# Engineering a Nanobody Against LolD

The target was the bacterial lipoprotein-releasing system ATP-binding protein LolD.

Target sequence: MSEPALELRDIHKGYNHGTPKEVQVLRGVSLRVAQGEVVSMVAPSGAGKSTLLHIAGLLDSADEGRVILGGEDMTDLGDRRRTRARRDHVGFIYQFHHLLPEFTAEENIILPQLAAGTSQAEAARRARNLLEIVGVGHRADHRPSALSGGEQQRVAFCRALANEPRVLLADEPTGNLDPGTSETVFGALMDLVRETGLSALIATHNLELAARMDRSLRLTEGRFA

Starting nanobody, numbered sequentially along the chain: DVQLVESGGGLVQPGGSLRLSCAASGFTLDKYLNSWFRQAPGKEREFIGAILDDGGTTYYADSEKGRFTISRDNSKNTLYLQMNSLRPEDTAVYYCAAIDLEDLQYFLDPDYWGQGTLVTVSS

Predicted structure:
């Protein structure tokens, strides 16, 4: 039996424990994403989507439960090991692209690869190839200020895949875009994911987009339905 | 207490040279991607180049090849920018940044920025 790309076991998370502002966000959440599987997570605003994705991506820690990536339990890693695990296993796409405005589109994709030890020549070739796949290759030398919102988000997709992660986690990857741009940008994401056989967990409000993935999970009040 | 502090700016004549320094305290530069940027009046901040955590691998913006050299002295925890053949167009505030290598894909604000040092190239 192959290992899941991602497994969460009984994840609990709250904030401000022991204070009047205490809130419980996740209340015993379990899920698996199989190798090559693309799973949507559909949830209303405030249901815990971003918290769950951050825990799964080793960007935050759970109060209870286990996080398993590629068959390895990552739950209690120290900072150095968490950094290495993220780099080796996780691509993350945010609702906001967060491109570094001082770097060109290509540079935003090259720099993470250089940091992972890829040569400059190979990093540049991979960045250009990814940009061509998402239809932004002709803007590779432009800074984010010269790109449309949809172009910026497609560059962010390339950045997330630059180091060839084992799982992609995406938090409303088209949520800041108008409907026409959203369809185009999501299509580019799905083409990348399907072409590479990448495993993914994608949070979205958009039921049409969710229907185009392999299966859906519904998160309500910190639990899966 | 964590800081980056640039120094070495000032007035220089066209054709001259300057070496900027960026001293880090409270953390070590060799665990970060170290970068130089500049911002001329009325312009966007512009990437000059970076040096990797290995201290030997450099990457320069296409527009800044040949006149500027980035280096790092780990024993002094200091990043350098050597600028030669300076022109009036190089007048800007120069900033150093240390970018957490793990955050290049996940939380991309540079972890640390200096306050900047002014370089003026004028007769």
């Amino acid at each position: 039996m192959s290992e899941p790309a991602l497994e969460l076991r009984d994840i609990h998370k709250g904030y401000n424990h022991g204070t009047p502002k205490e809130v419980q966000v996740l209340r015993g959440v379990s899920l698996r994403v199989a190798q090559g599987e693309v799973v949507s997570m559909v949830a209303p605003s405030g249901a815990g989507k971003s918290t769950l994705l951050h825990i799964a991506g080793l960007l935050d820690s759970a109060d209870e439960g286990r996080v398993i990536l590629g068959g390895e339990d990552m739950t209690d890693l120290g900072d150095r090991r968490r950094t290495r695990a993220r780099r080796d296993h996780v691509g993350f796409i945010y609702q906001f692209h967060h491109l570094l405005p001082e770097f060109t589109a290509e540079e935003n994709i090259i720099l993470p690869q250089l940091a992972a030890g890829t040569s400059q020549a190979e990093a540049a070739r991979r960045a250009r190839n990814l940009l061509e796949i998402v239809g932004v290759g002709h803007r590779a030398d432009h800074r984010p200020s010269a790109l449309s919102g949809g172009e910026q988000q497609r560059v962010a997709f390339c950045r997330a895949l630059a180091n060839e992660p084992r799982v992609l986690l995406a938090d409303e990857p088209t949520g800041n875009l108008d409907p026409g741009t959203s369809e185009t940008v999501f299509g580019a994401l799905m083409d990348l994911v399907r072409e590479t056989g990448l495993s993914a967990l994608i949070a979205t409000h958009n039921l049409e987009l969710a229907a185009r993935m392999d299966r859906s999970l519904r998160l309500t009040e910190g639990r899966f339905a | 207490d964590v800081q980056l502090v640039e120094s070495g700016g000032g007035l220089v004549q066209p054709g001259g040279s300057l070496r900027l320094s960026c001293a880090a305290s409270g953390f070590t530069l060799d665990k970060y991607l170290n970068s130089w940027f500049r911002q001329a009046p009325g312009k966007e901040r512009e990437f000059i180049g970076a040096i990797l955590d290995d201290g030997g691998t450099t990457y320069y913006a296409d527009s800044e090849k040949g006149r500027f050299t980035i280096s790092r002295d780990n024993s002094k925890n200091t990043l350098y920018l050597q600028m030669n053949s300076l022109r009036p167009e190089d007048t800007a505030v120069y900033y150093c940044a240390a970018i957490d290598l793990e955050d290049l894909q996940y939380f991309l604000d540079p972890d640390y920025w200096g306050q900047g040092t002014l370089v003026t190239v004028s007769s």

All structures and effects on binding were predicted by computation, not measured.

## CDR3 and its neighbours

Under P110F, predicted affinity for the target rose above that of the starting design. The proline, in the binder's third complementarity-determining region (CDR3), had only grazed target L100, whereas phenylalanine lay against both L100 and F103. Binder I99 gave up its contact with target F103, and binder L52 reached target A115. The larger aromatic side chain probably covered the hydrophobic L100 and F103 patch more fully. This mutant became the current lead.

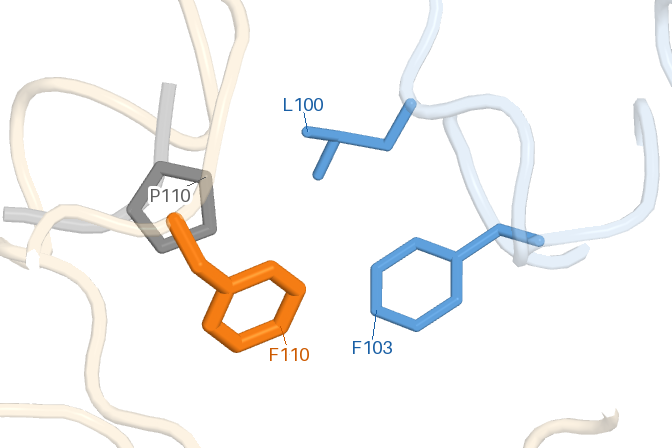
P110F beside target L100 and F103, with the old side chain in gray, the new one in orange and target residues in blue. These views use one predicted model apiece and draw its polar contacts as dashes; the discussion ignores those that don't recur across predictions.

The L104E mutant was predicted to be a weaker binder than the current lead. The CDR3 leucine had rested on target L111 and P112, but glutamate found no lasting partner. Binder E102 gained a contact with target R87 while losing its salt bridge to R86, and binder L52 left target A115. A charged carboxylate was probably a poor substitute for leucine on this nonpolar surface, and L104 was retained.

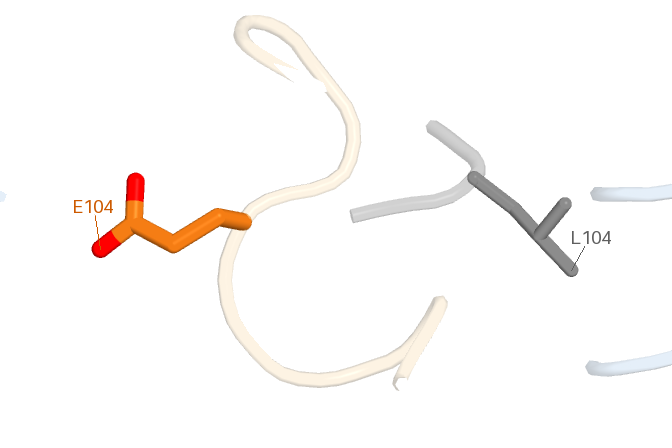
L104E, with the earlier binder overlaid on the new pose and no target residue near enough to draw.

With D109I, modelled recognition of the target deteriorated relative to the current lead. Aspartate and isoleucine both merely brushed target L100, so the local contacts of this CDR3 position did not explain the result. Elsewhere, framework E44 lost its hydrogen bond to target S145, and framework R45 lost its salt bridge to target E102. The replacement may have altered how the nanobody sat on the target, and it was discarded.

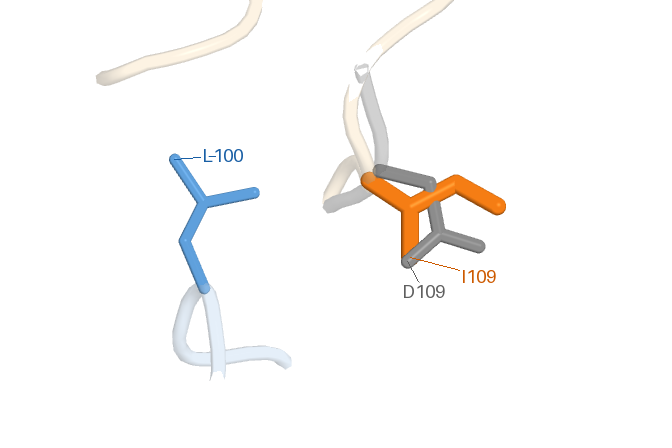
D109I beside target L100.

After E102D, the binder showed roughly the same predicted affinity as the current lead. The CDR3 glutamate had formed a salt bridge with target R86. The shorter aspartate paired with R87 instead and leaned on T83, all in the same helical stretch of the target. Exchanging one arginine partner for its neighbour appeared to be an even trade, and the current lead kept its glutamate.

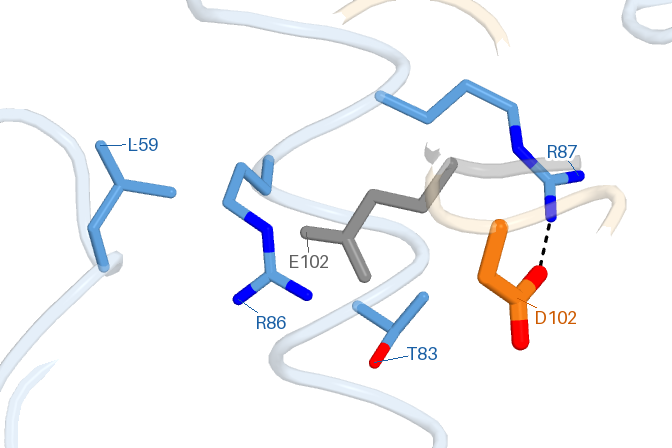
Binder E102D among target L59, T83, R86 and R87.

Against the target, the Y59H+D109L mutant performed far worse than the current lead in the predictions. Binder Y59, in CDR2, had spread across target I110, L111, L114 and Q120, while binder D109 had only skimmed target L100. The mutant could not be placed reliably on the target, so its contacts were unknown. The smaller, more polar histidine may have covered the helical surface poorly, but a similar replacement at 109 had already hurt on its own. The loss could not be assigned to either change, and neither was kept.

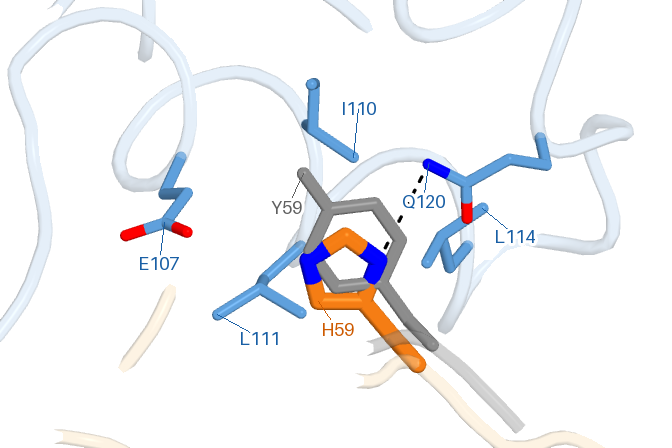
The Y59H site with target E107, I110, L111, L114 and Q120.

Under F107L, predicted affinity held about steady. The CDR3 phenylalanine had made only glancing contact with target Y94 and R159, and leucine retained a light touch on R159. Binder Q105 gained a hydrogen bond to target N163, while binder L52 lost target A115 and binder E102 lost its salt bridge to target R86. Another sizeable hydrophobic side chain seemed acceptable here, but it offered no clear advantage and was not adopted.

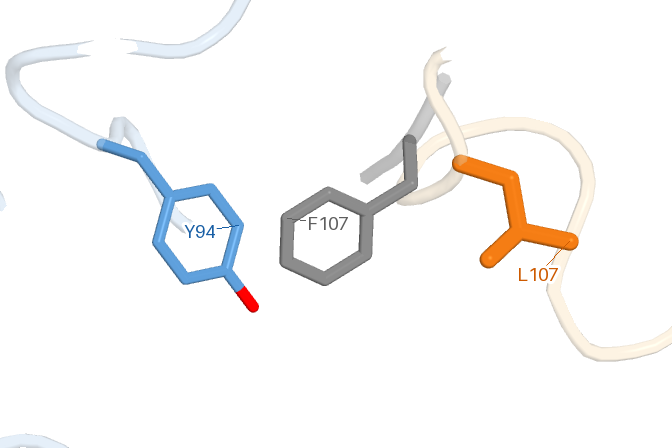
F107L beside target Y94.

## The target's helical surfaces

The L52T mutant was predicted to be a stronger binder than the current lead. The CDR2 leucine had contacted target L114 and A115, and threonine retained only L114. However, binder T57 now also met target L114, and binder L101 settled against target R87 and P112. The smaller side chain may have let the surrounding loops fit more closely, a reminder to look beyond the replaced residue when judging a mutant. The current lead now carried L52T+P110F.

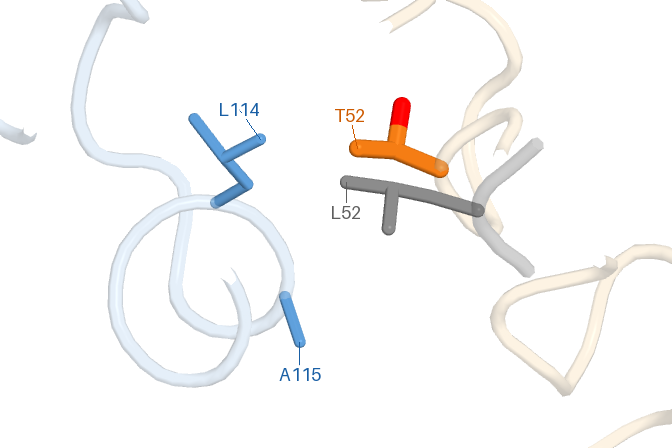
L52T beside target L114 and A115.

After L101D+E102D, the binder showed a gain in predicted affinity over the current lead. Binder L101 had lain against target R87, P112, A115 and A116, and aspartate exchanged that packing for a salt bridge to R87. Binder D102 preserved the glutamate's contact with target T83 and its salt bridge to R86, and added a hydrogen bond to T83. Framework R45 lost its packing against target E102.

The adjacent target arginines thus each had an acidic partner in CDR3, which plausibly explained the gain. E102D alone had been neutral in an earlier background, but L101D was never tested alone, so the credit belonged to the pair. Both replacements joined the current lead.

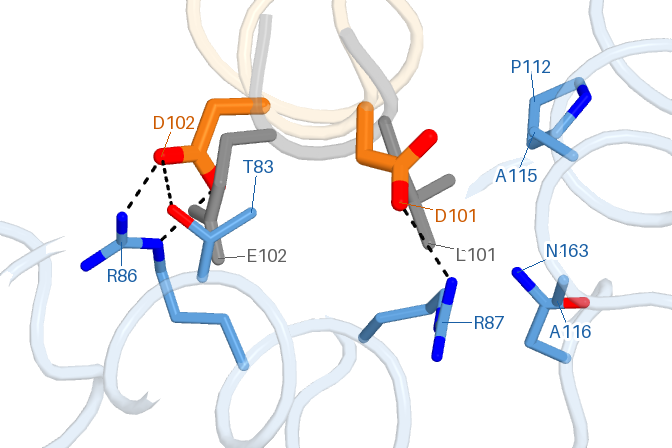
L101D+E102D among target T83, R86, R87, P112, A115, A116 and N163.

## The middle of CDR3

Against the target, the Y106E mutant was predicted to perform worse than the current lead. The tyrosine had nestled against target L59, R86 and F92 and formed hydrogen bonds to the backbone of R86 and V90, while its own backbone bonded to Y94. Glutamate replaced all this with a salt bridge to R86. Neighbouring residues rearranged, with binder Q105 reaching target R87 and binder F107 moving from target L59 to R159. Charge pairing apparently could not make up for a ring that combined packing with hydrogen bonding, and Y106 stayed.

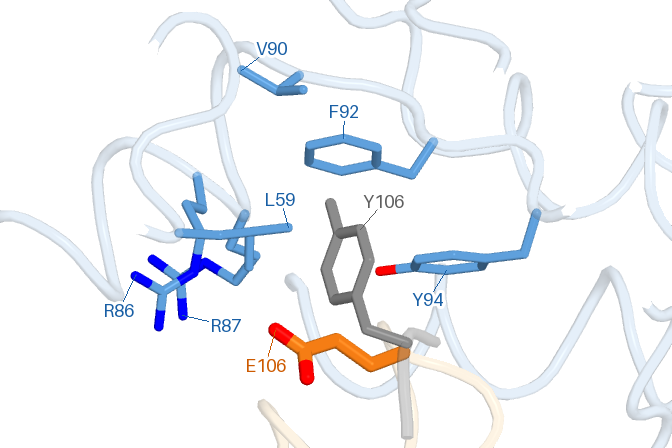
Y106E among target L59, R86, R87, V90, F92 and Y94.

Under D103R, computed affinity fell below that of the current lead. The aspartate had made only marginal contact with target L100, and arginine held no stable contact. Binder I99 lost target L100 and binder D102 lost its hydrogen bond to target T83, although framework R45 gained a salt bridge to target E102. A bulky positive residue next to the acidic pair may have disturbed the loop or weakened its attraction to the target arginines. The replacement was set aside.

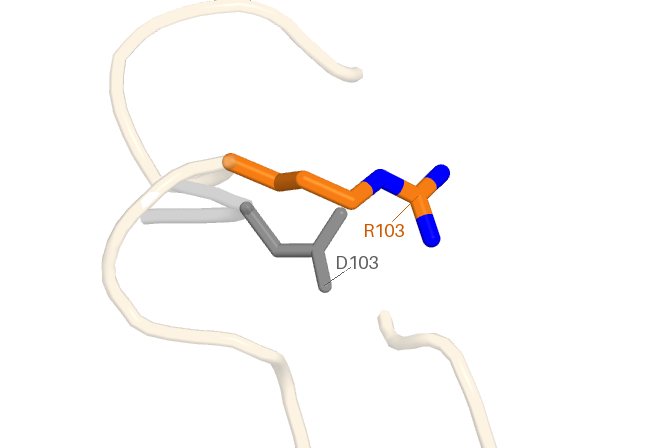
D103R, with no target residue near enough to draw.

The F107Q mutant was predicted to be a far weaker binder than the current lead. In this background, binder F107 rested on target L59, whereas glutamine only brushed H98, L100 and R159. The acidic pair was also disrupted: binder D101 lost its salt bridge to target R87, and binder D102 switched to R87, giving up its bonds to T83 and R86. Since leucine had been tolerated earlier, hydrophobic bulk probably mattered more than aromaticity in holding this part of the loop in place. F107 was retained.

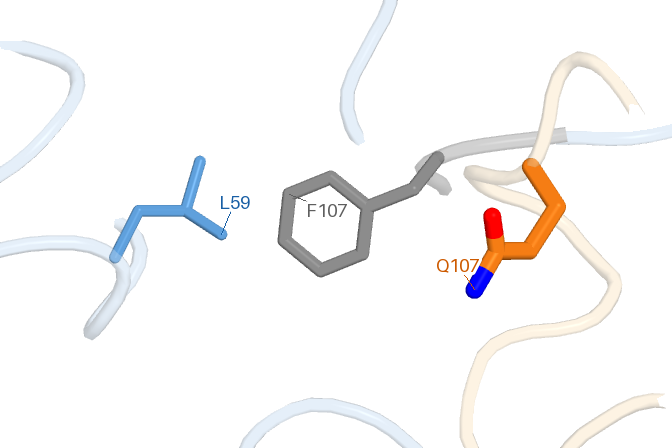
F107Q beside target L59.

With T57I+F107V, modelled recognition deteriorated sharply relative to the current lead. Isoleucine in CDR2 contacted target L114 as threonine had, but valine lost target L59 and only skimmed H98, L100 and R159. Binder D101 again lost its salt bridge to target R87. The resemblance to F107Q suggested that the short, branched valine could not fill the role of phenylalanine or leucine, although a cost from T57I could not be excluded. Neither replacement was carried forward.

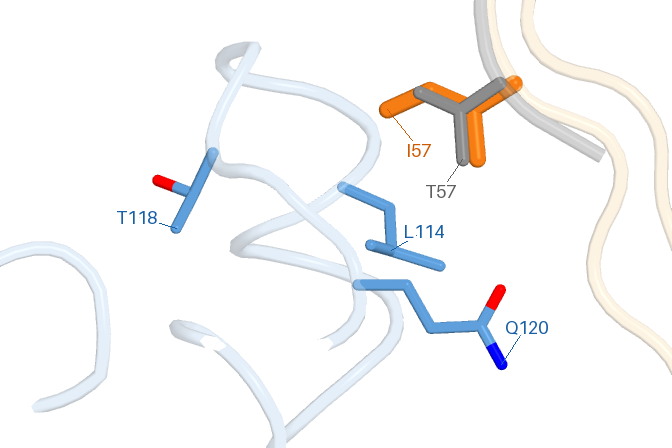
The T57I site with target L114, T118 and Q120.

## CDR1, CDR2 and the CDR3 contact surface

After K31D+Y106M, the binder showed a large loss in predicted affinity relative to the current lead. Binder K31, in CDR1, had sat near the like charge of target R80, and aspartate removed that pairing without finding a partner. Methionine at 106 kept contact with target L59 but lacked the tyrosine's hydrogen bonds and its packing against R86 and F92. Binder F107 also lost target L59. Given the Y106E result, removal of the tyrosine was the likelier cause, though this mutant did not separate the replacements. Both were dropped.

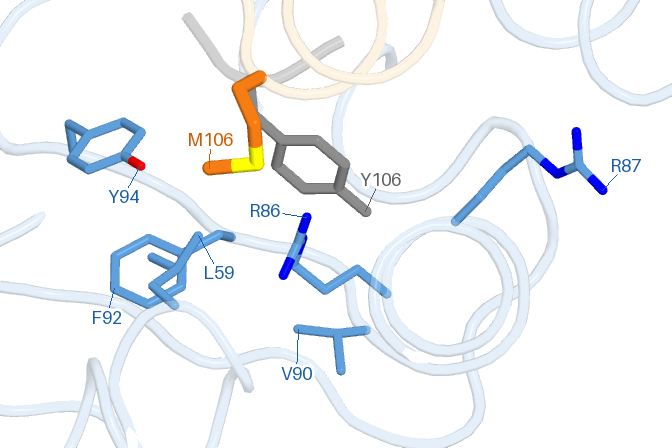
The Y106M site with target L59, R86, R87, V90, F92 and Y94.

Against the target, the N34S mutant was predicted to perform far worse than the current lead. Neither asparagine nor serine at this CDR1 position made a persistent target contact, so direct interactions offered no explanation. In CDR3, however, D102 lost its hydrogen bond to target T83, Y106 its packing against target R86, and F107 its contact with target L59. The asparagine may have supported the shape of CDR3 from within the nanobody, and it was kept.

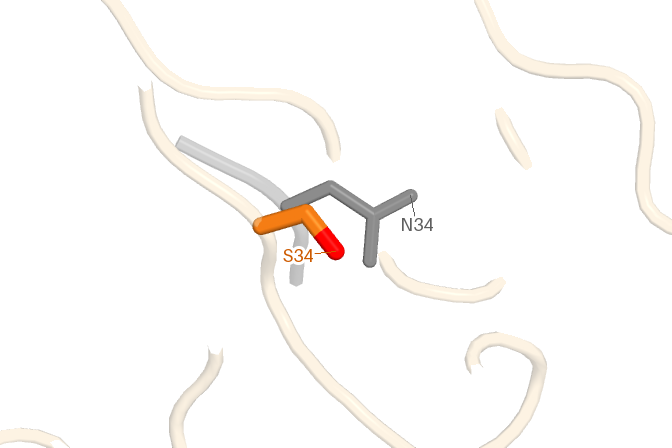
N34S, with no target residue within drawing distance.

Under D54R+L108G, predicted affinity stayed about level with the current lead. Position 54 in CDR2 had no lasting target contact before or after. Binder L108 had lain against target H98, L100 and R159, whereas glycine only grazed H98, L99 and L100. Binder F107 gained packing against target Y94 and binder D101 against target R87, while the hydrogen bonds to target T83 and N163 disappeared. The new packing, or an indirect effect of D54R, may have offset the losses. The pair was not adopted.

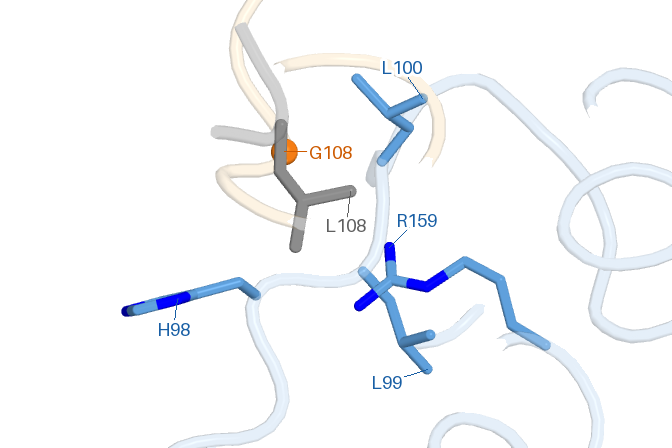
The L108G site with target H98, L99, L100 and R159.

## The interface as a whole

The best design carried L52T+L101D+E102D+P110F. It was predicted to bind far better than the starting nanobody, and its interface was modelled with confidence.

Final sequence: DVQLVESGGGLVQPGGSLRLSCAASGFTLDKYLNSWFRQAPGKEREFIGAITDDGGTTYYADSEKGRFTISRDNSKNTLYLQMNSLRPEDTAVYYCAAIDDDDLQYFLDFDYWGQGTLVTVSS

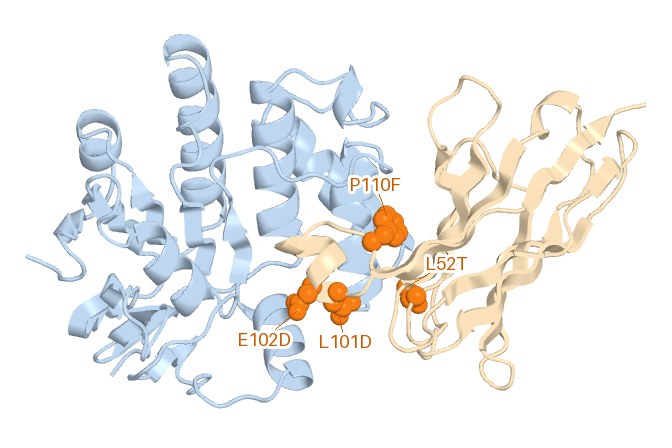
The final complex, with LolD in pale blue, the nanobody in pale orange and the side chains that differ from the start as orange spheres.

The predictions favored a binder that matched LolD's nonpolar patches with hydrophobic side chains and its R86 and R87 with acidic ones, here binder D101 and D102. Phenylalanine suited binder position 110, over target L100 and F103, and leucine suited 104, over target L111 and P112. Tyrosine at 106 supplied both packing and hydrogen bonds, and 107 called for a sizeable hydrophobic residue. In CDR2, the smaller threonine was preferred at 52, while Y59 covered the surface around target L114, although its contribution was never isolated.

The predictions argued against glutamate at binder positions 104 or 106, glutamine at 107 and arginine at 103. They also favored preserving binder N34 and D109, whose replacement lowered predicted affinity even though they made little or no contact with the target.